The target is RNA 2',3'-cyclic phosphodiesterase from Halalkalibacter oceani, and the binder is a minibinder of 64 residues.

Target sequence: MVKEMQPHYFLAVPVPQLIQSALHQEARQSGQLQFQRWVHPNDIHLTLVFLGGCTEKQLHELVQHGRSLVENWAPFSLTLSQSGSFGQKKQPRIFWVGVKASQQLAVYQSQLADLCRSLGFAVDQRPYAPHLTLARKWAGDEEYNGDGLALRNGQSWEVNEIILYESHVQQEPKYKTYQAFSLKGVQHESD

Starting binder, the first baseline: DEDEDEAAAYLEIYEDNGQFTVIFYYDDDDEDEEDVEKELQKVVKFLEKNGVKNIRYTLFPLYP

Backbone model:
């Protein structure tokens, strides 16, 4: 029996195209970053909750409840920070750029993860580590030395929607919008 | 230093409100998803044989 390949799904913050392109270009133009695979610029994102394979019923419930949750969120800003890596120190598996600490991101990610658990999804139990993956699998001749780079460090954007992405691993770019959720909450002006 | 473990899959099992969840974290660059699925099924069958019911299980990328 041949098992049909199902797309994987994840919830994420989309990254503006100009930032995606700049990050991709600047990282690749650095003479010291030699990776086996570079993430297509259009696929650069910040994951909130990975879901994996989903049934049609699960997707329907997620869209309904996700819209209700996210529409109460006020839009907020995220700011790029420095580069980092996951995996072996000398030959990392993942090269990424981070975002500066954001209370709103942390709270919203937690709420979304809780919603997904309540809908029956298995949700990652590891501490949330927000990052934008730029490349995979170090391939340089020398030891990796790419942590702490200021790739667009300090650049910000407004988050006004969350995307449920559908991953198609045979395509490039791989990620298609399954559903967008708008942040429609009122931004309270202080005082 | 754990360079020799760079592609290691690992398993997480937890229970919440009577629901057991089994998550197998794997590196999809180094491991075939089909082989990892077989290992996950062995764990699930072991739990079922030992009386655990309502097991939710999935594969997650080690580096999402």
């Amino acid at each position: 029996m041949v098992k049909e390949m199902q797309p994987h799904y994840f919830l994420a913050v989309p990254v503006p195209q100009l930032i995606q392109s700049a990050l991709h270009q600047e990282a690749r133009q650095s003479g010291q970053l030699q990776f086996q695979r570079w993430v297509h610029p259009n696929d650069i994102h910040l994951t909130l909750v990975f879901l994996g394979g989903c049934t049609e019923k699960q997707l329907h419930e997620l869209v309904q409840h996700g819209r209700s949750l996210v529409e109460n969120w006020a839009p907020f800003s995220l700011t790029l920070s420095q580069s980092g890596s996951f995996g072996q120190k000398k030959q990392p598996r993942i090269f990424w750029v981070g975002v500066k600490a954001s209370q709103q991101l942390a709270v919203y990610q937690s709420q979304l993860a809780d919603l997904c658990r309540s809908l029956g999804f298995a949700v990652d139990q590891r501490p949330y580590a927000p990052h934008l993956t730029l490349a995979r699998k170090w391939a340089g001749d020398e030891e990796y030395n790419g942590d702490g780079l200021a790739l667009r460090n300090g650049q910000s954007w407004e988050v006004n929607e969350i995307i449920l992405y559908e991953s198609h691993v045979q395509q490039e770019p791989k990620y298609k919008t399954y559903q967008a959720f708008s942040l429609k909450g009122v931004q309270h002006e202080s005082d | 230093d754990e360079d020799e473990d760079e592609a290691a899959a690992y398993l997480e099992i937890y229970e919440d409100n009577g629901q057991f969840t089994v998550i197998f974290y794997y590196d999809d660059d180094d491991e075939d998803e089909e082989d990892v699925e077989k290992e996950l099924q062995k764990v699930v069958k072991f739990l079922e044989k030992n009386g655990v019911k309502n097991i939710r299980y999935t594969l997650f990328p080690l580096y999402p």

Every structure and every outcome below is computed from models of the target and binder together; none has been measured.

## Round 1: R56E and Y63M

This round makes two changes, R56E in the binder's third strand and Y63M in the loop near its C-terminus. Predicted affinity is lower, so the baseline stays as it is. In the baseline, R56 uses its side chain to hydrogen-bond to the backbone of the target's G120 and F121, and it also lies against A122. Y63 rests on the target's F86, G87, R93 and I94. The variant has no reliably modelled pose, so its new contacts cannot be read. A likely reason is that glutamate reverses the charge of R56 and cannot take over its role, but the round does not separate the two changes.

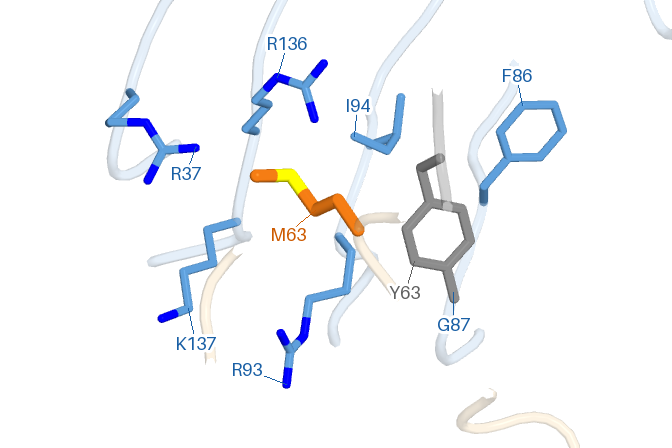
Close-up of Y63M, old side chain gray and new one orange, laid onto the earlier design's pose, with target residues R37, F86, G87, R93, I94, R136 and K137 in blue. Dashes in these pictures mark polar contacts in a single prediction; the text goes by what most predictions agree on, which may be fewer bonds.

## Round 2: E6D, P61L and Y63H

Three changes come together here: E6D near the N-terminus, P61L at the end of strand 3 and Y63H in the loop just after it. Predicted affinity is lower, and the baseline is kept. Before the changes, E6 hydrogen-bonds to the target's Q88, P61 sits against F50 while its backbone bonds to R126, and Y63 covers F86, G87, R93 and I94. The model gives no trustworthy placement for the replacements. Histidine offers less aromatic surface than tyrosine, which may contribute, though any of the three could be responsible.

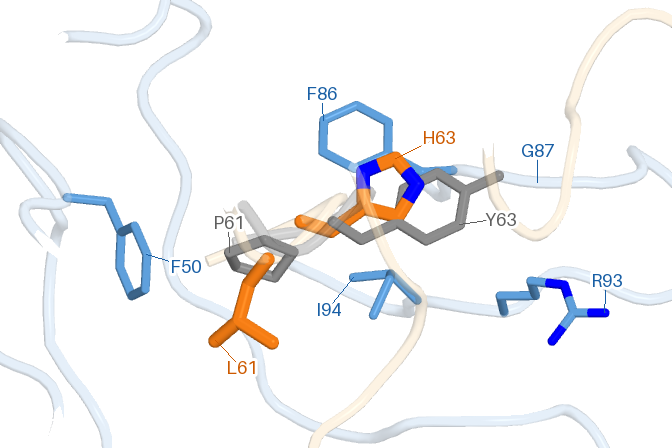
Close-up of Y63H and P61L with target residues F50, F86, G87, R93 and I94.

## Round 3: D3H

D3H is a single change in the binder's N-terminal loop. Predicted affinity is essentially unchanged, so the baseline is not replaced. D3 has only a marginal contact with the target's Q88, and H3 has no lasting contact at all. Elsewhere, the binder's D28 and D29 both pick up salt bridges with the target's R136 in this model. Those gains bring no predicted benefit, and the contacts do not say why. The flat result itself is easier to accept: a residue that hardly meets the target probably has little to lose.

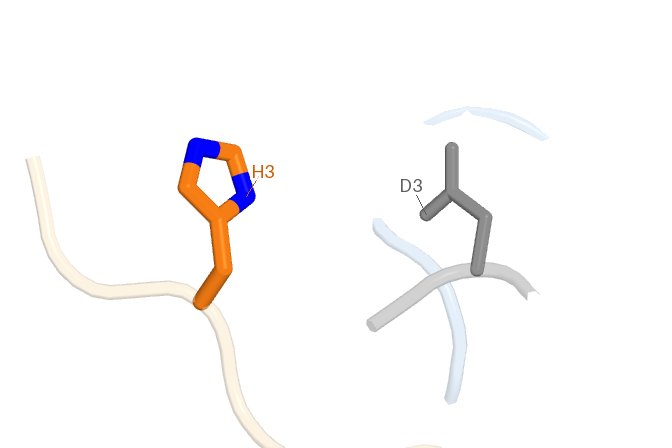
Close-up of D3H, with the old binder laid onto the new pose and no target residue close enough to be drawn.

## Round 4: D27W

D27W replaces an acid with a large aromatic in the loop after strand 2. Predicted affinity is about the same, and the baseline carries on. D27 forms a salt bridge with the target's R93. W27 instead lies across F86, G87, R93 and I94, which is the surface Y63 already uses, and Y63 loses its packing on R93 and I94. The salt bridges shift too: D30 gives up R93 while D29 gains it. P64 also gains contacts with T47. The likely reading is that tryptophan's new packing is offset by what its neighbors and the lost charge had supplied.

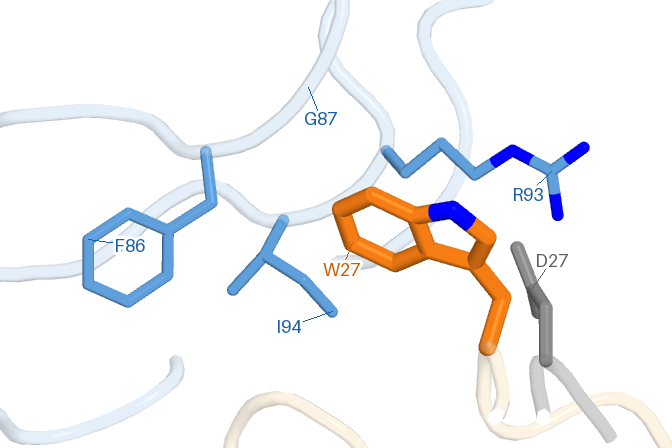
Close-up of D27W with target residues F86, G87, R93 and I94.

## Round 5: E37Y

E37Y is a single change on the binder's first helix. Predicted affinity is higher, and the design with Y37 becomes the baseline. E37 makes a salt bridge with the target's K3, near the target's N-terminus. Y37 gives that up and has only a glancing contact with K3. On contacts alone this looks like a loss, so they do not explain the gain. What the round does establish is that, in the model, the salt bridge to K3 is dispensable.

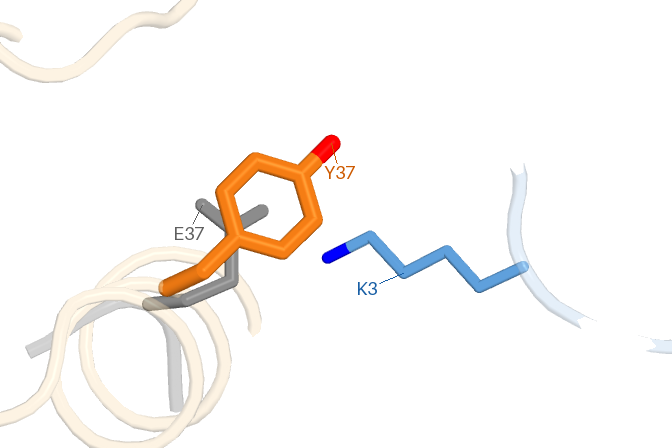
Close-up of E37Y with target residue K3.

## Round 6: I23V and D29R

The two changes are I23V in strand 2 and D29R in the acidic loop that follows it. Predicted affinity is much lower, and the baseline stays. I23 packs on the target's A122, and D29 pairs with R37 through a salt bridge. No dependable pose emerges for the variant. I23V only trims a nonpolar side chain, whereas D29R places a positive charge where the target is already positive, with R37, R93, R136 and K137 nearby. Repulsion there is the more plausible cause, but the changes are not tested apart.

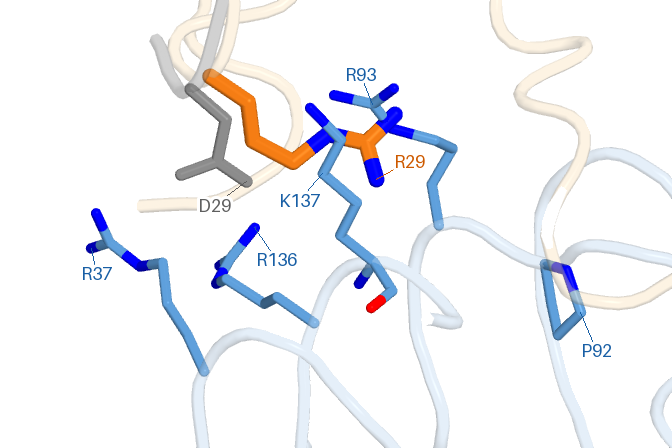
Close-up of D29R, laid onto the earlier design's pose, with target residues R37, P92, R93, R136 and K137.

## Round 7: R56K and L59Y

Both changes, R56K and L59Y, fall in strand 3. Predicted affinity is lower, leaving the baseline in place. R56 hydrogen-bonds to the backbone of the target's G120 and F121 and packs on both, as well as on A122. K56 keeps the positive charge and still touches G120 and A122, but the hydrogen bonds are gone. L59, which has only a slight contact with F50, becomes a tyrosine that packs on H8. The new contact at H8 does not make up the difference. The lost hydrogen bonds probably matter, although L59Y could also contribute.

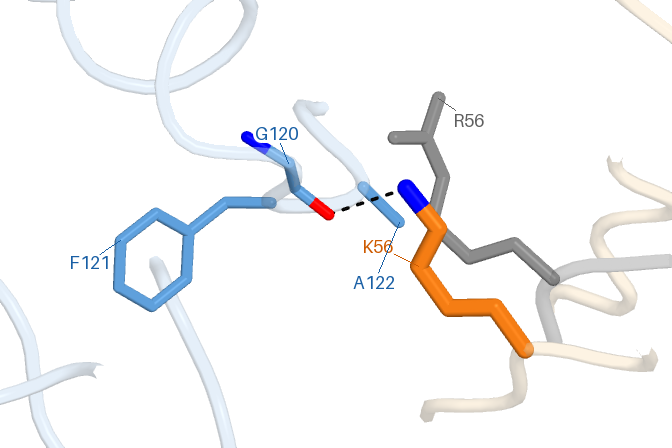
Close-up of R56K with target residues G120, F121 and A122.

## Round 8: Y10W, Y14R and D29E

Here Y10W and Y14R alter strand 1, and D29E lengthens an acid in the loop after strand 2. Predicted affinity is lower, and the baseline is unchanged. Several direct contacts look favorable: W10 packs on the target's R126, R14 hydrogen-bonds to the backbone of V123 while still touching Q125, and E29 keeps the salt bridge with R37. The losses lie elsewhere. The binder's Y25 no longer hydrogen-bonds to or packs on D124, and E12 leaves Q125. Losing Y25's hold on D124 may outweigh the gains, but no single change can be blamed.

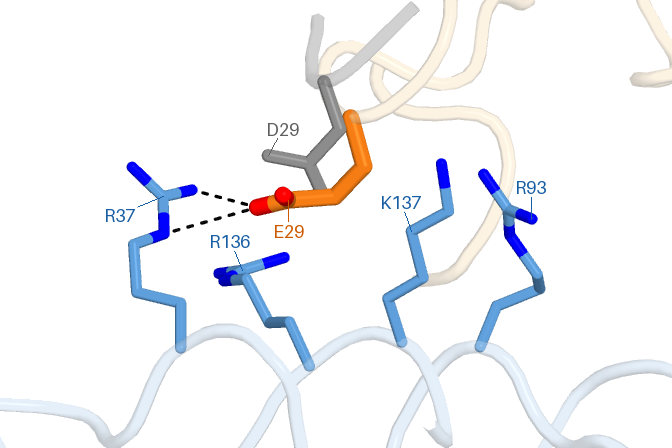
Close-up of D29E with target residues R37, R93, R136 and K137.

## Round 9: D1Y and D29Y

D1Y sits at the very start of the binder, and D29Y is in the acidic loop. Predicted affinity is lower, so the baseline holds. Position 1 has no lasting contact with the target before or after. D29 trades its salt bridge with R37 for a hydrogen bond to Q36 and packing on Q36, R37 and K137. Tyrosine therefore touches more of the target but brings no negative charge to a positive surface, which is a reasonable explanation for the drop. D1Y came along with it, so some doubt remains.

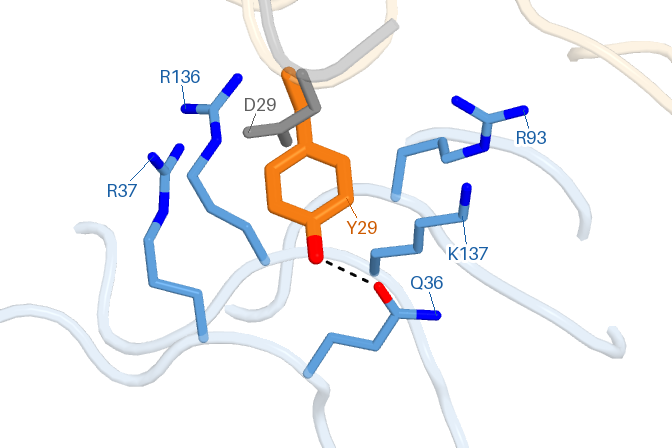
Close-up of D29Y with target residues Q36, R37, R93, R136 and K137.

## Round 10: D5P, Y14F and Y25R

The changes are D5P in the N-terminal loop, Y14F in strand 1 and Y25R in strand 2. Predicted affinity is much lower, and the baseline remains. D5 and Y14 pack on the target's Q88 and Q125 respectively. Y25 does more: it hydrogen-bonds to D124 and packs on both D124 and R126. The variant cannot be placed with confidence. Arginine at 25 would set a positive charge beside R126, a possible source of trouble, but the three changes are not separated.

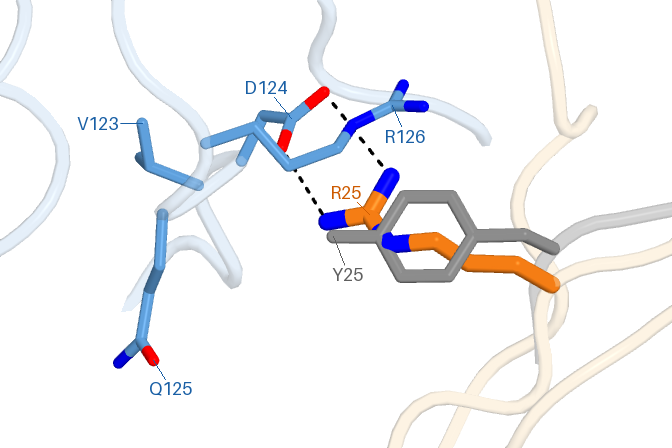
Close-up of Y25R with target residues V123, D124, Q125 and R126.

## Round 11: D30E and F60H

D30E extends an acid in the loop, and F60H swaps one ring for another in strand 3. Predicted affinity is higher, and both changes enter the baseline. E30 keeps the salt bridges with the target's R93 and K137 and adds packing on R93. F60 packs on F50, A122, V123 and D124; H60 keeps F50 and D124 and gains hydrogen bonds to D124 and R126. Meanwhile R56 moves its backbone hydrogen bond from F121 to R117, and T58 now meets A122. Histidine's polarity probably suits the charged pair D124 and R126, though credit must be shared with D30E.

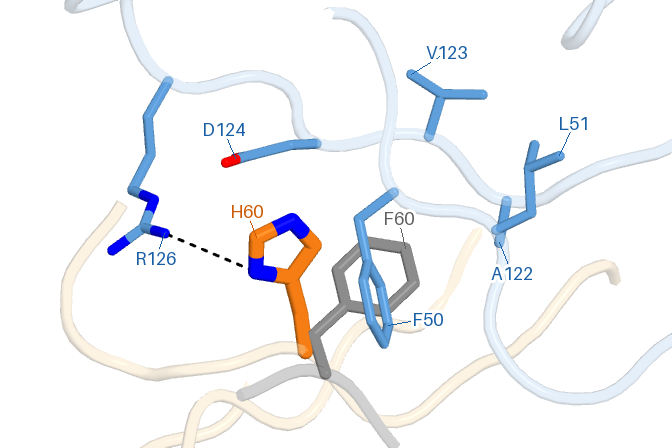
Close-up of F60H with target residues F50, L51, A122, V123, D124 and R126.

## Round 12: P64M

P64M changes only the binder's last residue. Predicted affinity is higher, and M64 joins the baseline. P64 packs on the target's F86, and its backbone hydrogen-bonds to H131. M64 loses both contacts and packs instead on F10, T47 and F50. A longer nonpolar side chain next to two phenylalanines is a natural match and probably explains the gain. Because nothing else changes, the predicted effect belongs to this substitution.

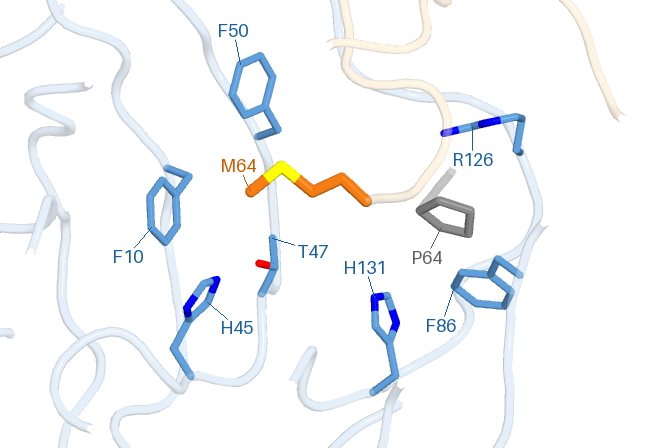
Close-up of P64M with target residues F10, H45, T47, F50, F86, R126 and H131.

## Round 13: Y63H

Y63H is tested by itself, next to the new M64. Predicted affinity is much lower, and the baseline is not replaced. Y63 lies on the target's F86, G87, R93 and I94, and the model finds no convincing position for H63. The smaller, more polar ring probably covers this partly nonpolar patch less well. With no companion changes, the predicted loss can be assigned to position 63.

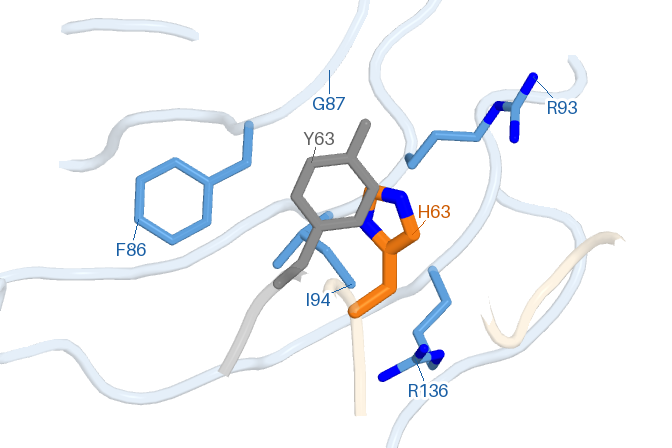
Close-up of Y63H, laid onto the earlier design's pose, with target residues F86, G87, R93, I94 and R136.

## Round 14: D28E, Q41L and T58V

This round combines D28E in the acidic loop, Q41L on helix 1 and T58V in strand 3. Predicted affinity is higher, and all three changes are carried forward. E28 keeps the salt bridge with the target's R136. L41 gains no more than a faint contact with M1, where Q41 had nothing stable. V58 still packs on A122 and now reaches F50 as well. Replacing threonine's hydroxyl with a methyl group suits these nonpolar neighbors, so T58V is a plausible contributor, but the round cannot rank the three.

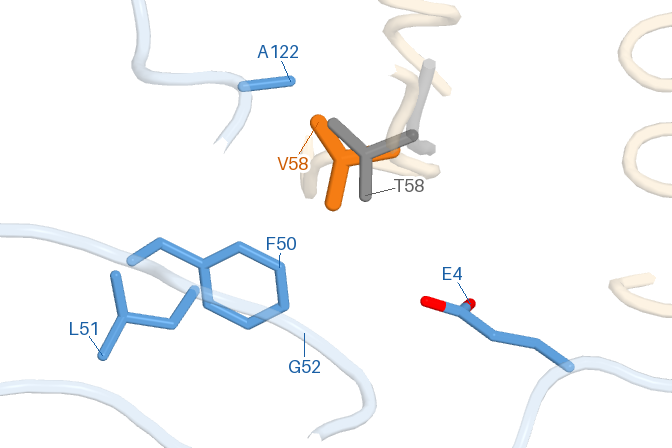
Close-up of T58V with target residues E4, F50, L51, G52 and A122.

## Round 15: Y63H

Y63H returns, this time on the baseline that includes E28, L41 and V58. Predicted affinity is again much lower, so the baseline stands. Y63 has the same partners as before, F86, G87, R93 and I94, and H63 again lacks a reliable pose. The earlier inference still fits: histidine gives up aromatic surface that this patch appears to use. The three newer changes do not rescue it.

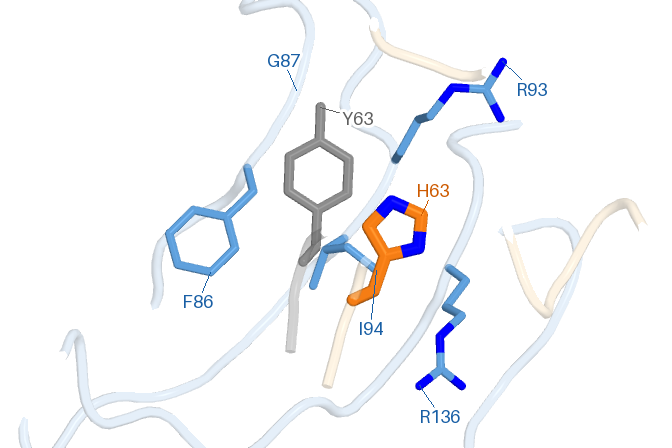
Close-up of Y63H with target residues F86, G87, R93, I94 and R136.

## The final design

The baseline set in round 14 is the best design overall. It carries D28E, D30E, E37Y, Q41L, T58V, F60H and P64M, and its predicted affinity is far higher than that of the starting binder.

Final binder: DEDEDEAAAYLEIYEDNGQFTVIFYYDEDEEDEEDVYKELLKVVKFLEKNGVKNIRYVLHPLYM

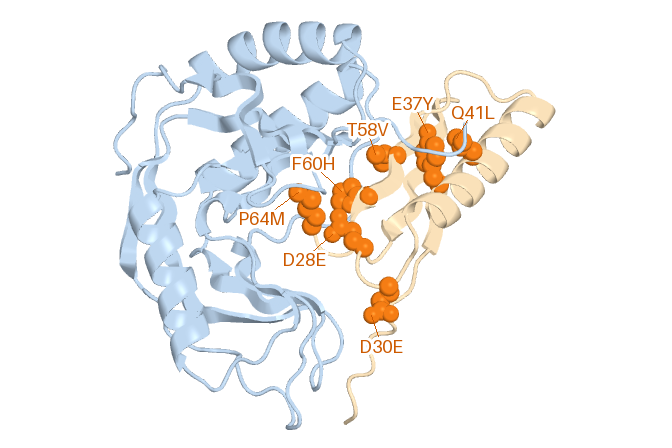
The whole final complex, target pale blue and binder pale orange, with the side chains that differ from the start shown as orange spheres.

## What this target wants from a binder

The predictions favor a tyrosine at position 63, over the target's F86, G87, R93 and I94. Histidine there, tested alone, is much worse on two baselines. Methionine also falls short, but only alongside R56E. At position 64, the predictions favor a flexible nonpolar side chain: methionine, packed on F10, T47 and F50, beats proline in a clean comparison.

The loop at 27 to 30 faces R37, R93, R136 and K137, and acids suit it. Position 27 tolerates tryptophan, so not every acid is essential. At 29, arginine, tyrosine and even glutamate all accompany lower predictions, always with other changes present, so aspartate is the cautious choice. Glutamates at 28 and 30 appear only in improved combinations.

In strand 3, arginine at 56 reaches the target's backbone around R117, G120 and F121. Lysine and glutamate both come with losses, again in combinations. Valine at 58 suits F50 and A122, and histidine at 60 sits between F50 and D124, though neither has been isolated. In strand 2, Y25 holds D124 and R126 and is best left alone, since the one round that replaces it fares much worse.

On the helix, tyrosine at 37 is favored over glutamate in a clean test. In the final model it packs on V2, K3 and E4, although the contacts seen when it was introduced did not explain its benefit.

The main things to avoid are a reduced aromatic surface at 63 and, with less certainty, positive charge in the acidic loop. Counting new contacts is not enough, because several changes gain them while predicted affinity stays flat or falls.